Mutations in an antibody Fv modelled against a bacterial FMN-binding protein

The binder covered a surface of the bacterial FMN-binding protein built from strands, loops and parts of helices, where exposed hydrophobic side chains lay among several arginines. All structures and binding outcomes here were computer predictions, not measurements.

Target sequence: MPRSLLPLLTLLFLSWPTLLPAGGETVYQTPEAFLEQQFPDGVPEPDVVWLRGEVRETVKDILGHRYPSLRIRYWHKDGRSAWILDEIGKDLPITTGILVNAGRIEALRVLIFRESRGWEVRHEFFTDQFDQARLNEGHKLDRHIDNISGATLSVRAVTKLARLALYLDQWIRDDTQD

Starting Fv: VH: QVQLVQSGAEVKKPGSSVKVSCKASGGTISKLIISWVRQAPGQGLEWMGWIAQEAEETNYAQKFQGRVIITADESSNTAYMELNSLKSEDTAVYYCAKFIDEADLGSYYDSVVPLDIWGQGTMVTVSS VL: DIVLTQTPLSLPVSLGDQASISCRSSQSLVDGYGNTYLHWYLQKPGQSPKLLIYKVSNRFSGVPDRFSGSGSGTDFTLKISRVEAEDLGVYFCSQLDFFTPFTFGAGTKLELK

Computed backbone of the complex, before any changes:
């Protein structure tokens, strides 16, 4: 009485690791690594923008709220400036590194993400939209930024940071010409 | 390293004013954020206000609003705290202190920083 | 204003003891950027306050590793694993943020039995 053996079908499921660490924070790139990538011959000593008068009000207009510091640190060398900036997505900040050269974005990278939704803004299909972006006279970008369904607040936050970095680069260039 | 050296002890009558100085060395006062904190004898610490001269901003504790004036003079590298209309309950040691530079903490943004360097304190005694 | 309540107000110890000091805040000390602005100071007799711990758990430069801070939200603890004579004095917790009034706990006096 031979019982037929059924063929064992083994399905190999390739599971990708989750993008969210325990505790809700994901570090895609450290600020140190971003700065070293932008300044491969040595990260310069940082400088600061004190948020007073006109710059305070313009930063507030761009963000829709006061920046939660009295100053913003930046790194600049050879006409390029780097910024490590935070803006609230839904409930927690998105940390973004931005390099500006000659009034245009050369790099924009989501460095640290702290929420369960909206992480799609870290991908190149989104961040590439900012490449070579500049400000117009109204402190808006010179282009449309396509939204990501399910990530609207994160898209808005990163877009505000792009505008902020471009404005601050313009401000430091104008101040140094005085 | 930054050091903060305060003016000497003072004895004052009620209704008068006092102006305590806080001279910085190893740093530029206008680029520091200087806070004033007092301590009545045998009591805890009480914040009075801060100045960030480069940010063109001062902030006063509501209890002292209208009586305290905090200033900084870059040419002498000195911060000042003036307290007016003195009362006996203003008898205290008055400290200046600076907020830490977050670069010294490895921070990339400056939102929440402690006071790291304190002056030696200035005793102000208010008695009739 | 944010109220910080320290317990105990007096903590008698023998040298070599473990010590634990509590600080409770009347509201959460976590800002919208995930920073917790709770710090610890030691004031030795006749001296100005000295920073020990910043942002809950970070030891300031030169602070021995027998000091540790912990906690979250509204409840925070400073621990000394083995008390030494130089650790005696008054410990203050504080909350410091540029955009809110600064407040301090009433202090905890660490003293010999």
């Amino acid at each position: 009485m031979p019982r037929s053996l059924l063929p064992l079908l083994t399905l190999l499921f390739l599971s990708w690791p989750t993008l969210l660490p325990a505790g809700g924070e994901t570090v895609y790139q450290t600020p140190e690594a971003f700065l070293e990538q932008q300044f491969p011959d040595g990260v310069p000593e940082p400088d600061v923008v004190w948020l007073r008068g006109e710059v305070r009000e313009t930063v507030k207009d761009i963000l829709g709220h006061r920046y939660p510091s009295l100053r913003i640190r930046y790194w600049h060398k050879d006409g390029r400036s780097a910024w490590i900036l935070d803006e609230i997505g839904k409930d927690l900040p998105i940390t973004t590194g931005i390099l500006v050269n000659a009034g245009r974005i050369e790099a924009l990278r989501v460095l640290i993400f702290r929420e369960s939704r909206g992480w799609e803004v870290r991908h190149e299909f989104f961040t590439d939209q900012f490449d070579q972006a500049r400000l117009n006279e109204g402190h808006k970008l010179d282009r449309h930024i396509d939204n990501i369904s399910g990530a609207t607040l994160s898209v808005r936050a990163v877009t505000k940071l792009a505008r902020l970095a471009l404005y601050l680069d313009q401000w430091i260039r104008d101040d140094t010409q005085d | 390293q930054v050091q903060l050296v305060q003016s000497g002890a003072e004895v004052k009558k009620p209704g008068s004013s006092v102006k305590v100085s806080c001279k910085a060395s190893g740093g530029t006062i206008s680029k520091l954020i200087i806070s004033w904190v007092r301590q009545a004898p045998g009591q805890g610490l009480e914040w009075m206000g801060w100045i960030a001269q480069e940010a063109e901003e001062t902030n006063y504790a509501q209890k002292f609003q209208g009586r305290v004036i905090i200033t900084a003079d870059e040419s002498s590298n000195t911060a000042y705290m003036e307290l007016n209309s003195l009362k006996s309950e203003d008898t205290a040691v008055y400290y200046c202190a600076k907020f830490i530079d977050e670069a010294d903490l490895g921070s990339y943004y400056d939102s929440v920083v402690p006071l790291d360097i304190w002056g030696q304190g200035t005793m102000v005694t208010v008695s009739s | 204003d944010i109220v910080l309540t320290q317990t105990p107000l007096s903590l008698p110890v023998s040298l070599g003891d473990q010590a634990s000091i509590s600080c409770r805040s009347s509201q959460s000390l976590v800002d919208g950027y995930g920073n917790t602005y709770l710090h610890w100071y030691l004031q030795k007799p006749g001296q100005s306050p000295k920073l020990l711990i910043y942002k809950v758990s970070n030891r300031f430069s030169g602070v021995p590793d027998r000091f540790s801070g912990s906690g979250s939200g509204t409840d925070f603890t400073l621990k000394i694993s083995r008390v030494e004579a130089e650790d005696l004095g008054v410990y203050f917790c504080s909350q410091l943020d540029f955009f809110t009034p600064f407040t301090f706990g009433a202090g905890t006096k660490l003293e010999l039995k």

Binder residues are marked HC (heavy chain) or LC (light chain), and unmarked residues are the target's. Numbering is sequential along each chain. Each design was compared with the parent sequence, the best found up to that point.

Design 1. HC A55→L, HC S107→R and HC Y108→I were combined. The CDR-H2 alanine had contacted W50 and R56. In CDR-H3, the serine had a backbone hydrogen bond to R73, and the tyrosine lay against P31, W75 and I84 while bonding to E32. The variant was predicted to bind about as tightly as the parent sequence and was not kept. HC L55 spread across W50, L51, R52 and L70, HC R107 found no stable partner, and HC I108 preserved the hydrophobic contacts. Gains and losses may have cancelled.

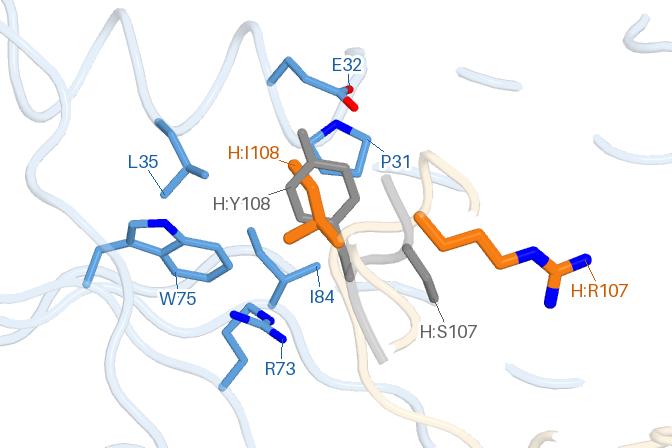
HC Y108→I and HC S107→R near P31, R73, W75 and I84, with old side chains gray, new ones orange and target residues blue. Here and below, any dashes link polar atoms that lie close in one sampled model; a bond that most other predictions lack is treated as absent in the text.

Design 2. HC S107→D, LC G32→K and LC F98→L replaced the serine bonded to R73, a CDR-L1 glycine skimming I88 and its surroundings, and a CDR-L3 ring resting on L70. For binding, the set was computed to be neutral, and the parent sequence stayed. HC D107 made no lasting contact, LC K32 met I88, and LC L98 still covered L70, apparently an adequate hydrophobic substitute.

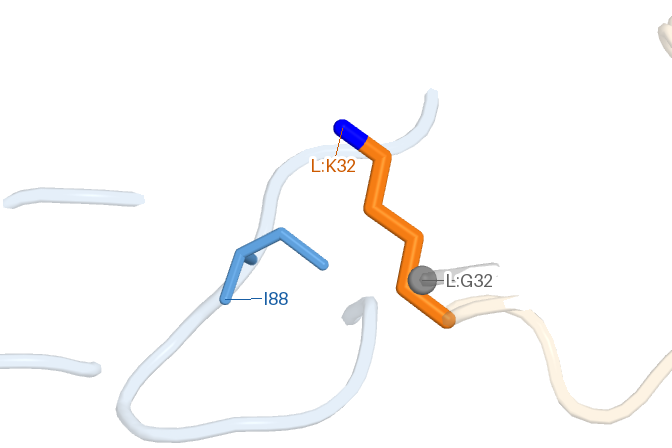
LC G32→K beside I88.

Design 3. HC E56→D shortened an acid paired with R52, and HC Y109→I replaced a ring lying against D86. By the model's reckoning, this was a stronger binder, and it became the parent sequence. HC D56 only grazed R52, while HC I109 reached I84 as well as D86. The added hydrophobic contact may have helped, although neither mutation was tested alone.

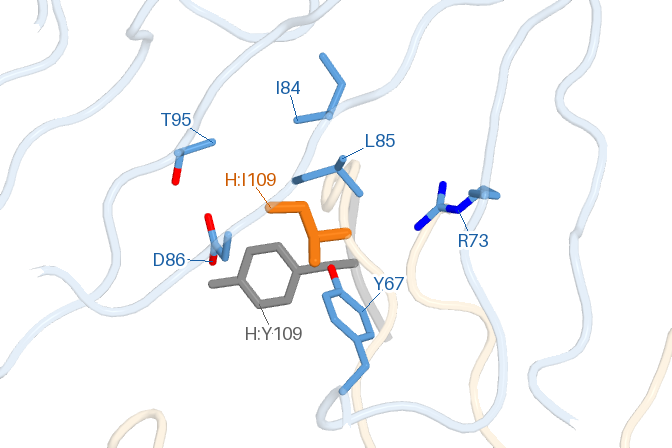
HC Y109→I near R73, I84 and D86.

Design 4. HC S111→I and HC V112→L altered CDR-H3 residues at the fringe of P68, and LC F98→Y added a hydroxyl to the ring on L70. Together they were expected to bind less tightly than the parent sequence and were dropped. HC L112 and LC Y98 both gained contact with S69, whereas HC I111 had no settled partner. These contacts did not explain the decline.

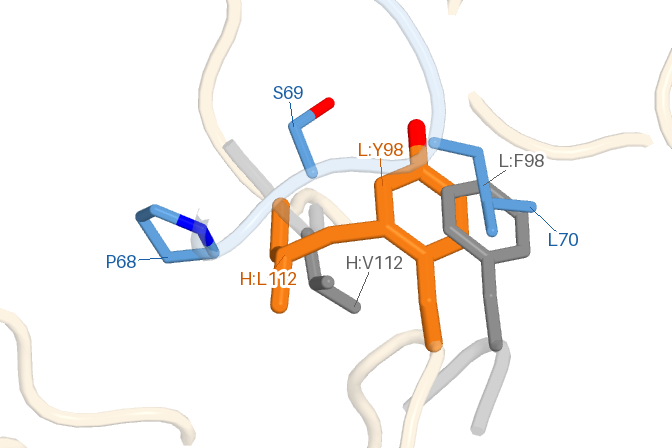
LC F98→Y and HC V112→L beside P68, S69 and L70.

Design 5. HC E57→K reversed a charge paired with R56, HC Y108→N removed the ring from the P31, L35, W75 and I84 patch, and LC Y37→M changed a residue brushing P68. The combination was predicted to be detrimental and was discarded. HC K57 put positive charge beside R56, HC N108 bonded to R73 but retained only I84 from the patch, and LC M37 lost touch. Repulsion and reduced hydrophobic burial were both plausible causes.

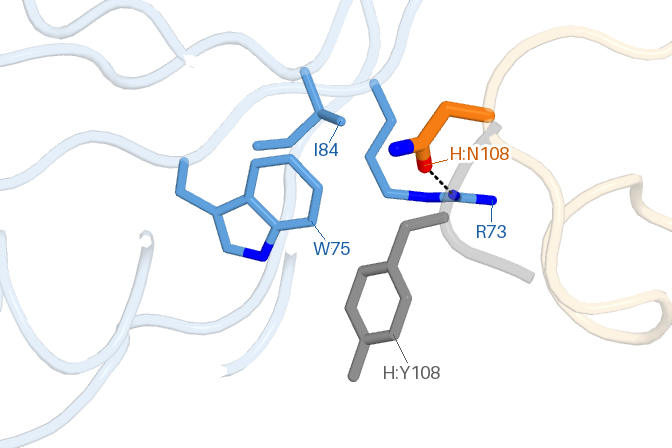
HC Y108→N near R73, W75 and I84, with the old binder laid onto the new pose.

Design 6. HC I109→Y restored the tyrosine where isoleucine had touched I84 and D86, and HC S111→G removed a side chain just within reach of P68 and S69. The model judged this a weaker binder, so the parent sequence stood. HC Y109 contacted D86 and R114 but not I84. That was consistent with a preference for isoleucine, though the glycine could also have loosened the loop.

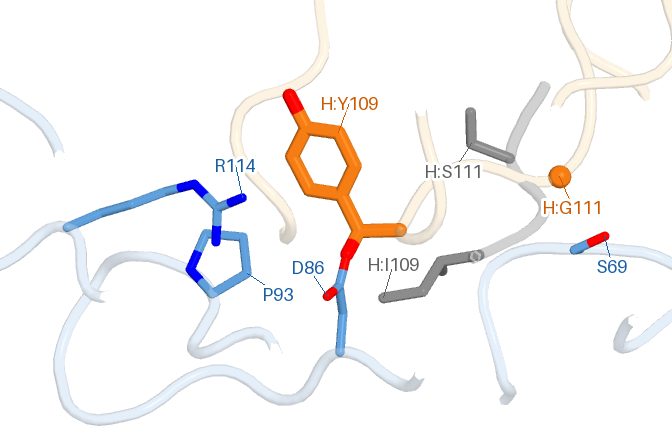
HC I109→Y and HC S111→G near S69, D86 and R114, with the old binder laid onto the new pose.

Design 7. LC F99→D replaced a CDR-L3 ring lying across R66, P68 and L70. Taken alone, it was predicted to bind less tightly and was rejected. The aspartate formed salt bridges with R56 and R66, but the P68 and L70 contacts disappeared, as did the bridge from HC E57 to R56. The new ion pairs apparently could not repay those losses.

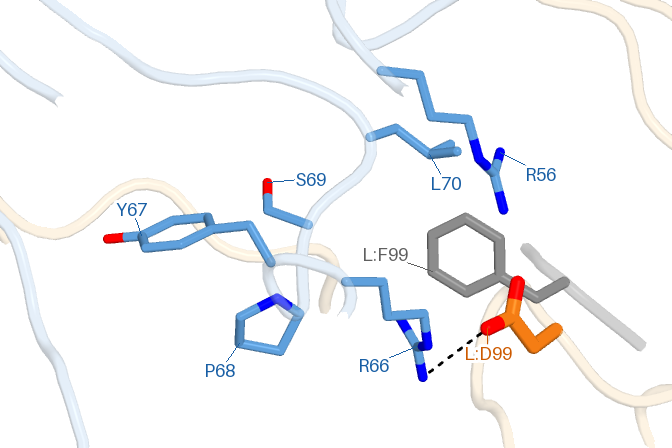
LC F99→D near R56, R66, P68 and L70.

Design 8. HC S107→G removed the side chain of the residue bonded to R73, and LC F98→W enlarged the ring on L70. The computed effect on binding was neutral, and neither was retained. The glycine kept the backbone bond, and the tryptophan stayed on L70 while LC F99 lost contact with it. Extra bulk seemed to add little.

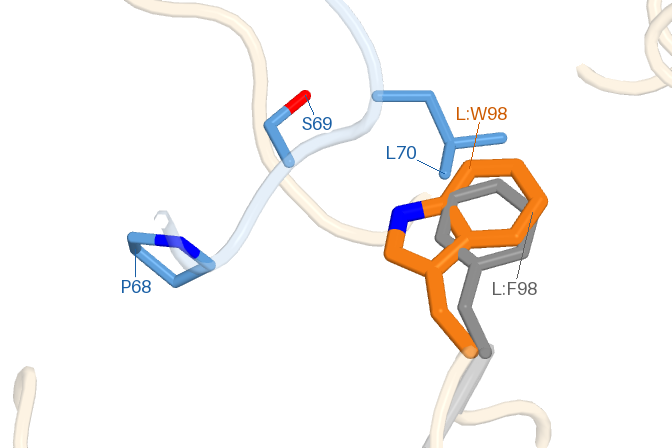
LC F98→W beside P68, S69 and L70, with the old binder laid onto the new pose.

Design 9. HC E54→T, HC S111→G and LC F99→Y changed a CDR-H2 acid against W50, the serine bordering P68 and S69, and the ring across R66, P68 and L70. In the model, the variant was a weaker binder, and it was set aside. HC T54 kept W50, HC G111 only skimmed S69, and LC Y99 bonded to the Y67 backbone but left L70. HC position 111 had now changed in three unfavorable designs, suggesting, without isolating, a role for its serine.

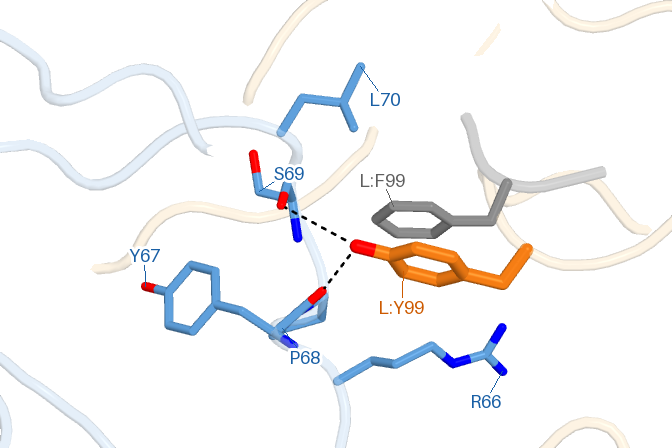
LC F99→Y along R66, Y67, P68 and L70.

Design 10. LC Y33→R replaced a CDR-L1 ring that touched H65, P68 and D86 and hydrogen-bonded to E87. On its own, it was expected to bind about as tightly as the parent sequence, which was kept. The arginine traded those contacts for a salt bridge with D86, apparently an even exchange.

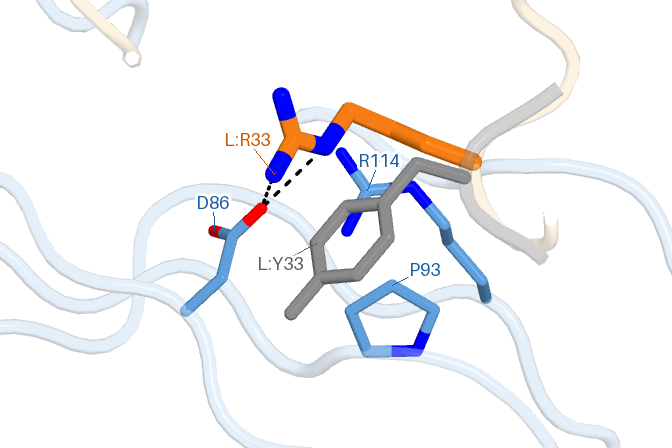
LC Y33→R near D86, P93 and R114, with the old binder laid onto the new pose.

Design 11. HC D56→S and HC E57→L removed acids that had grazed R52 and paired with R56, respectively, and HC A103→P altered a CDR-H3 residue at the edge of R73. For binding, the set was predicted to be detrimental, and it was not adopted. HC P103 settled against R73, but HC S56 remained marginal and HC L57 had no stable partner. Losing negative charge beside the arginines was a likely cost.

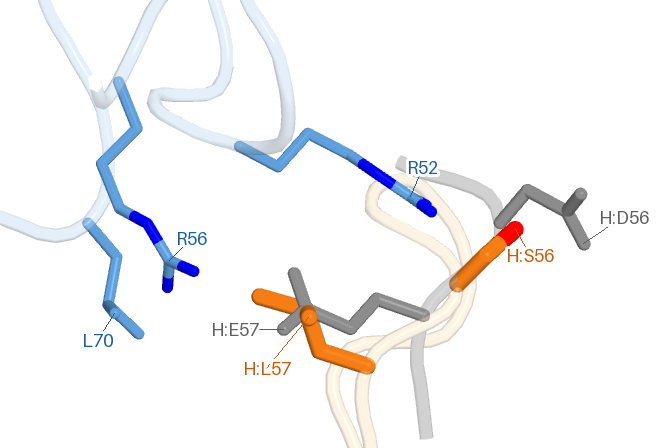
HC E57→L and HC D56→S near R52, R56 and L70.

Design 12. LC F98→Y, at the ring on L70, was next tested alone. By the model's reckoning, it was a stronger binder, and it became the parent sequence. The tyrosine held L70 and extended to S69, probably suiting a site with adjoining nonpolar and polar groups. This implicated one or both HC mutations in the decline of design 4.

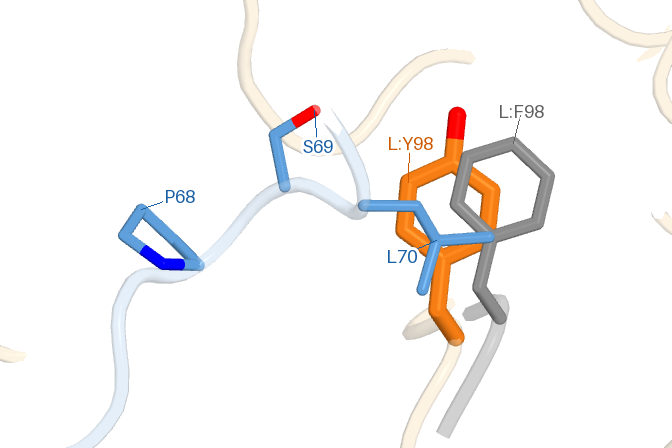
LC F98→Y beside P68, S69 and L70.

Design 13. HC E57→S removed the acid paired with R56, and LC Y98→R replaced the ring on S69 and L70. The variant was predicted to bind far less tightly and was discarded. HC S57 merely brushed R52. LC R98 bonded to the P68 and S69 backbone, but LC F99 lost P68 and L70. Removing an acid while adding a base probably suited this arginine-rich surface poorly.

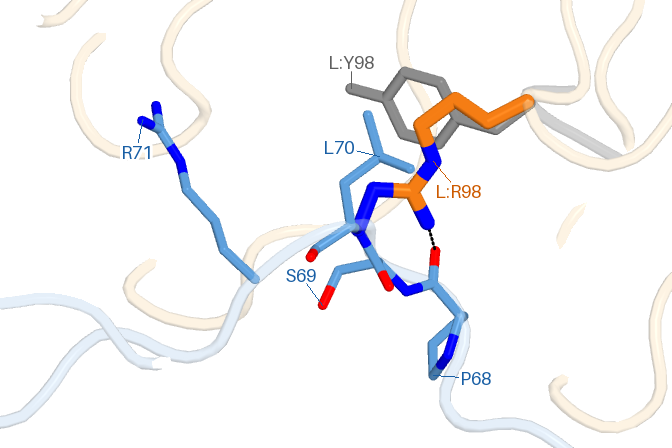
LC Y98→R near P68, S69, L70 and R71.

Design 14. HC K31→D reversed the charge of a CDR-H1 residue in faint contact with W50 and R71. It was computed to be neutral for binding and was not carried forward. The aspartate stayed equally peripheral, presumably too loosely engaged for its charge to matter.

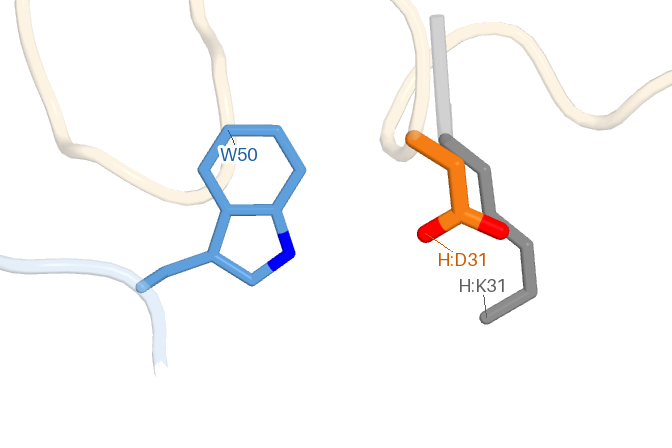
HC K31→D near W50.

Design 15. HC S107→T, HC D110→P and LC F99→Y replaced the serine bonded to R73, a CDR-H3 acid bridging R71 and R73, and the ring across R66, P68 and L70. The model made this a stronger binder, and it became the parent sequence. HC T107 had no lasting contact, HC P110 nestled against Y67, P68 and D86, and HC E102 took up pairing with R71. Unlike in design 9, LC Y99 kept L70 and hydrogen-bonded to R56. New packing and a stiffer loop may have contributed, but no mutation could be credited individually.

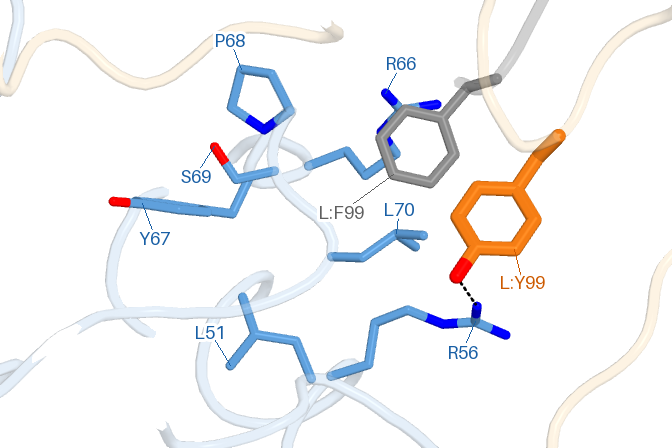
LC F99→Y near R56, R66, P68 and L70.

Design 16. HC E54→K replaced an acid that lay against W50 and hydrogen-bonded to it. Taken alone, it was predicted to bind about as tightly as the parent sequence and was not kept. The lysine lost the bond but still touched W50, suggesting that packing mattered more than charge here.

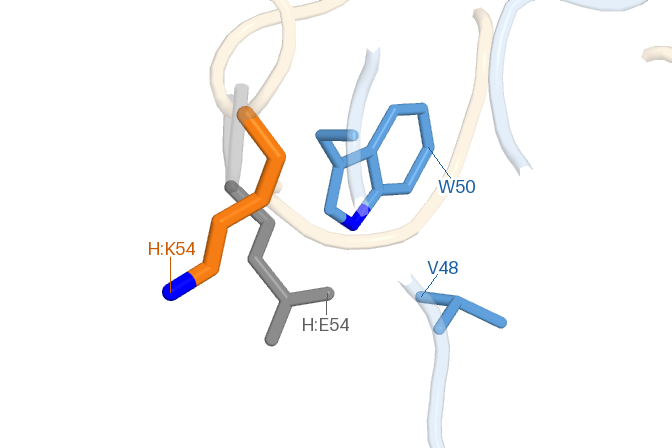
HC E54→K beside V48 and W50.

Design 15 was the best overall, with a confidently modelled interface and far better predicted binding than the starting Fv. It carried HC E56→D, HC S107→T, HC Y109→I, HC D110→P, LC F98→Y and LC F99→Y.

Final Fv: VH: QVQLVQSGAEVKKPGSSVKVSCKASGGTISKLIISWVRQAPGQGLEWMGWIAQEADETNYAQKFQGRVIITADESSNTAYMELNSLKSEDTAVYYCAKFIDEADLGTYIPSVVPLDIWGQGTMVTVSS VL: DIVLTQTPLSLPVSLGDQASISCRSSQSLVDGYGNTYLHWYLQKPGQSPKLLIYKVSNRFSGVPDRFSGSGSGTDFTLKISRVEAEDLGVYFCSQLDYYTPFTFGAGTKLELK

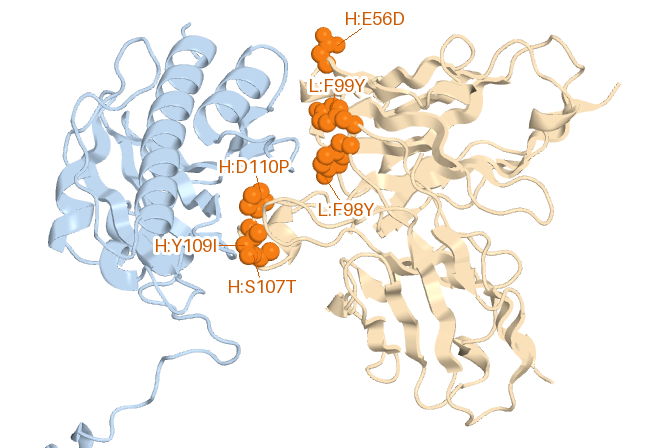
The final complex, with the target pale blue, the binder pale orange and side chains that differ from the start as orange spheres.

On this target, the predictions favored close packing over the P68–L70 loop, with acids facing nearby arginines. The clearest preferences were tyrosine at LC 98, against S69 and L70, and a ring rather than aspartate at LC 99. The best design also covered W50 with CDR-H2, placed hydrophobic bulk at HC 108 over P31, W75 and I84, and used isoleucine and proline at HC 109 and 110, although the evidence for these CDR-H3 choices came from combined mutations. Acids at HC 57 and HC 102 paired with R56 and R71, while HC 31, 54 and 107 and LC 33 tolerated change. Every design that replaced HC E57 or HC S111 had weaker predicted binding, though always alongside other mutations. The predictions also argued against adding positive charge beside R56 or at LC 98, and against giving up the ring at LC 99 for extra salt bridges.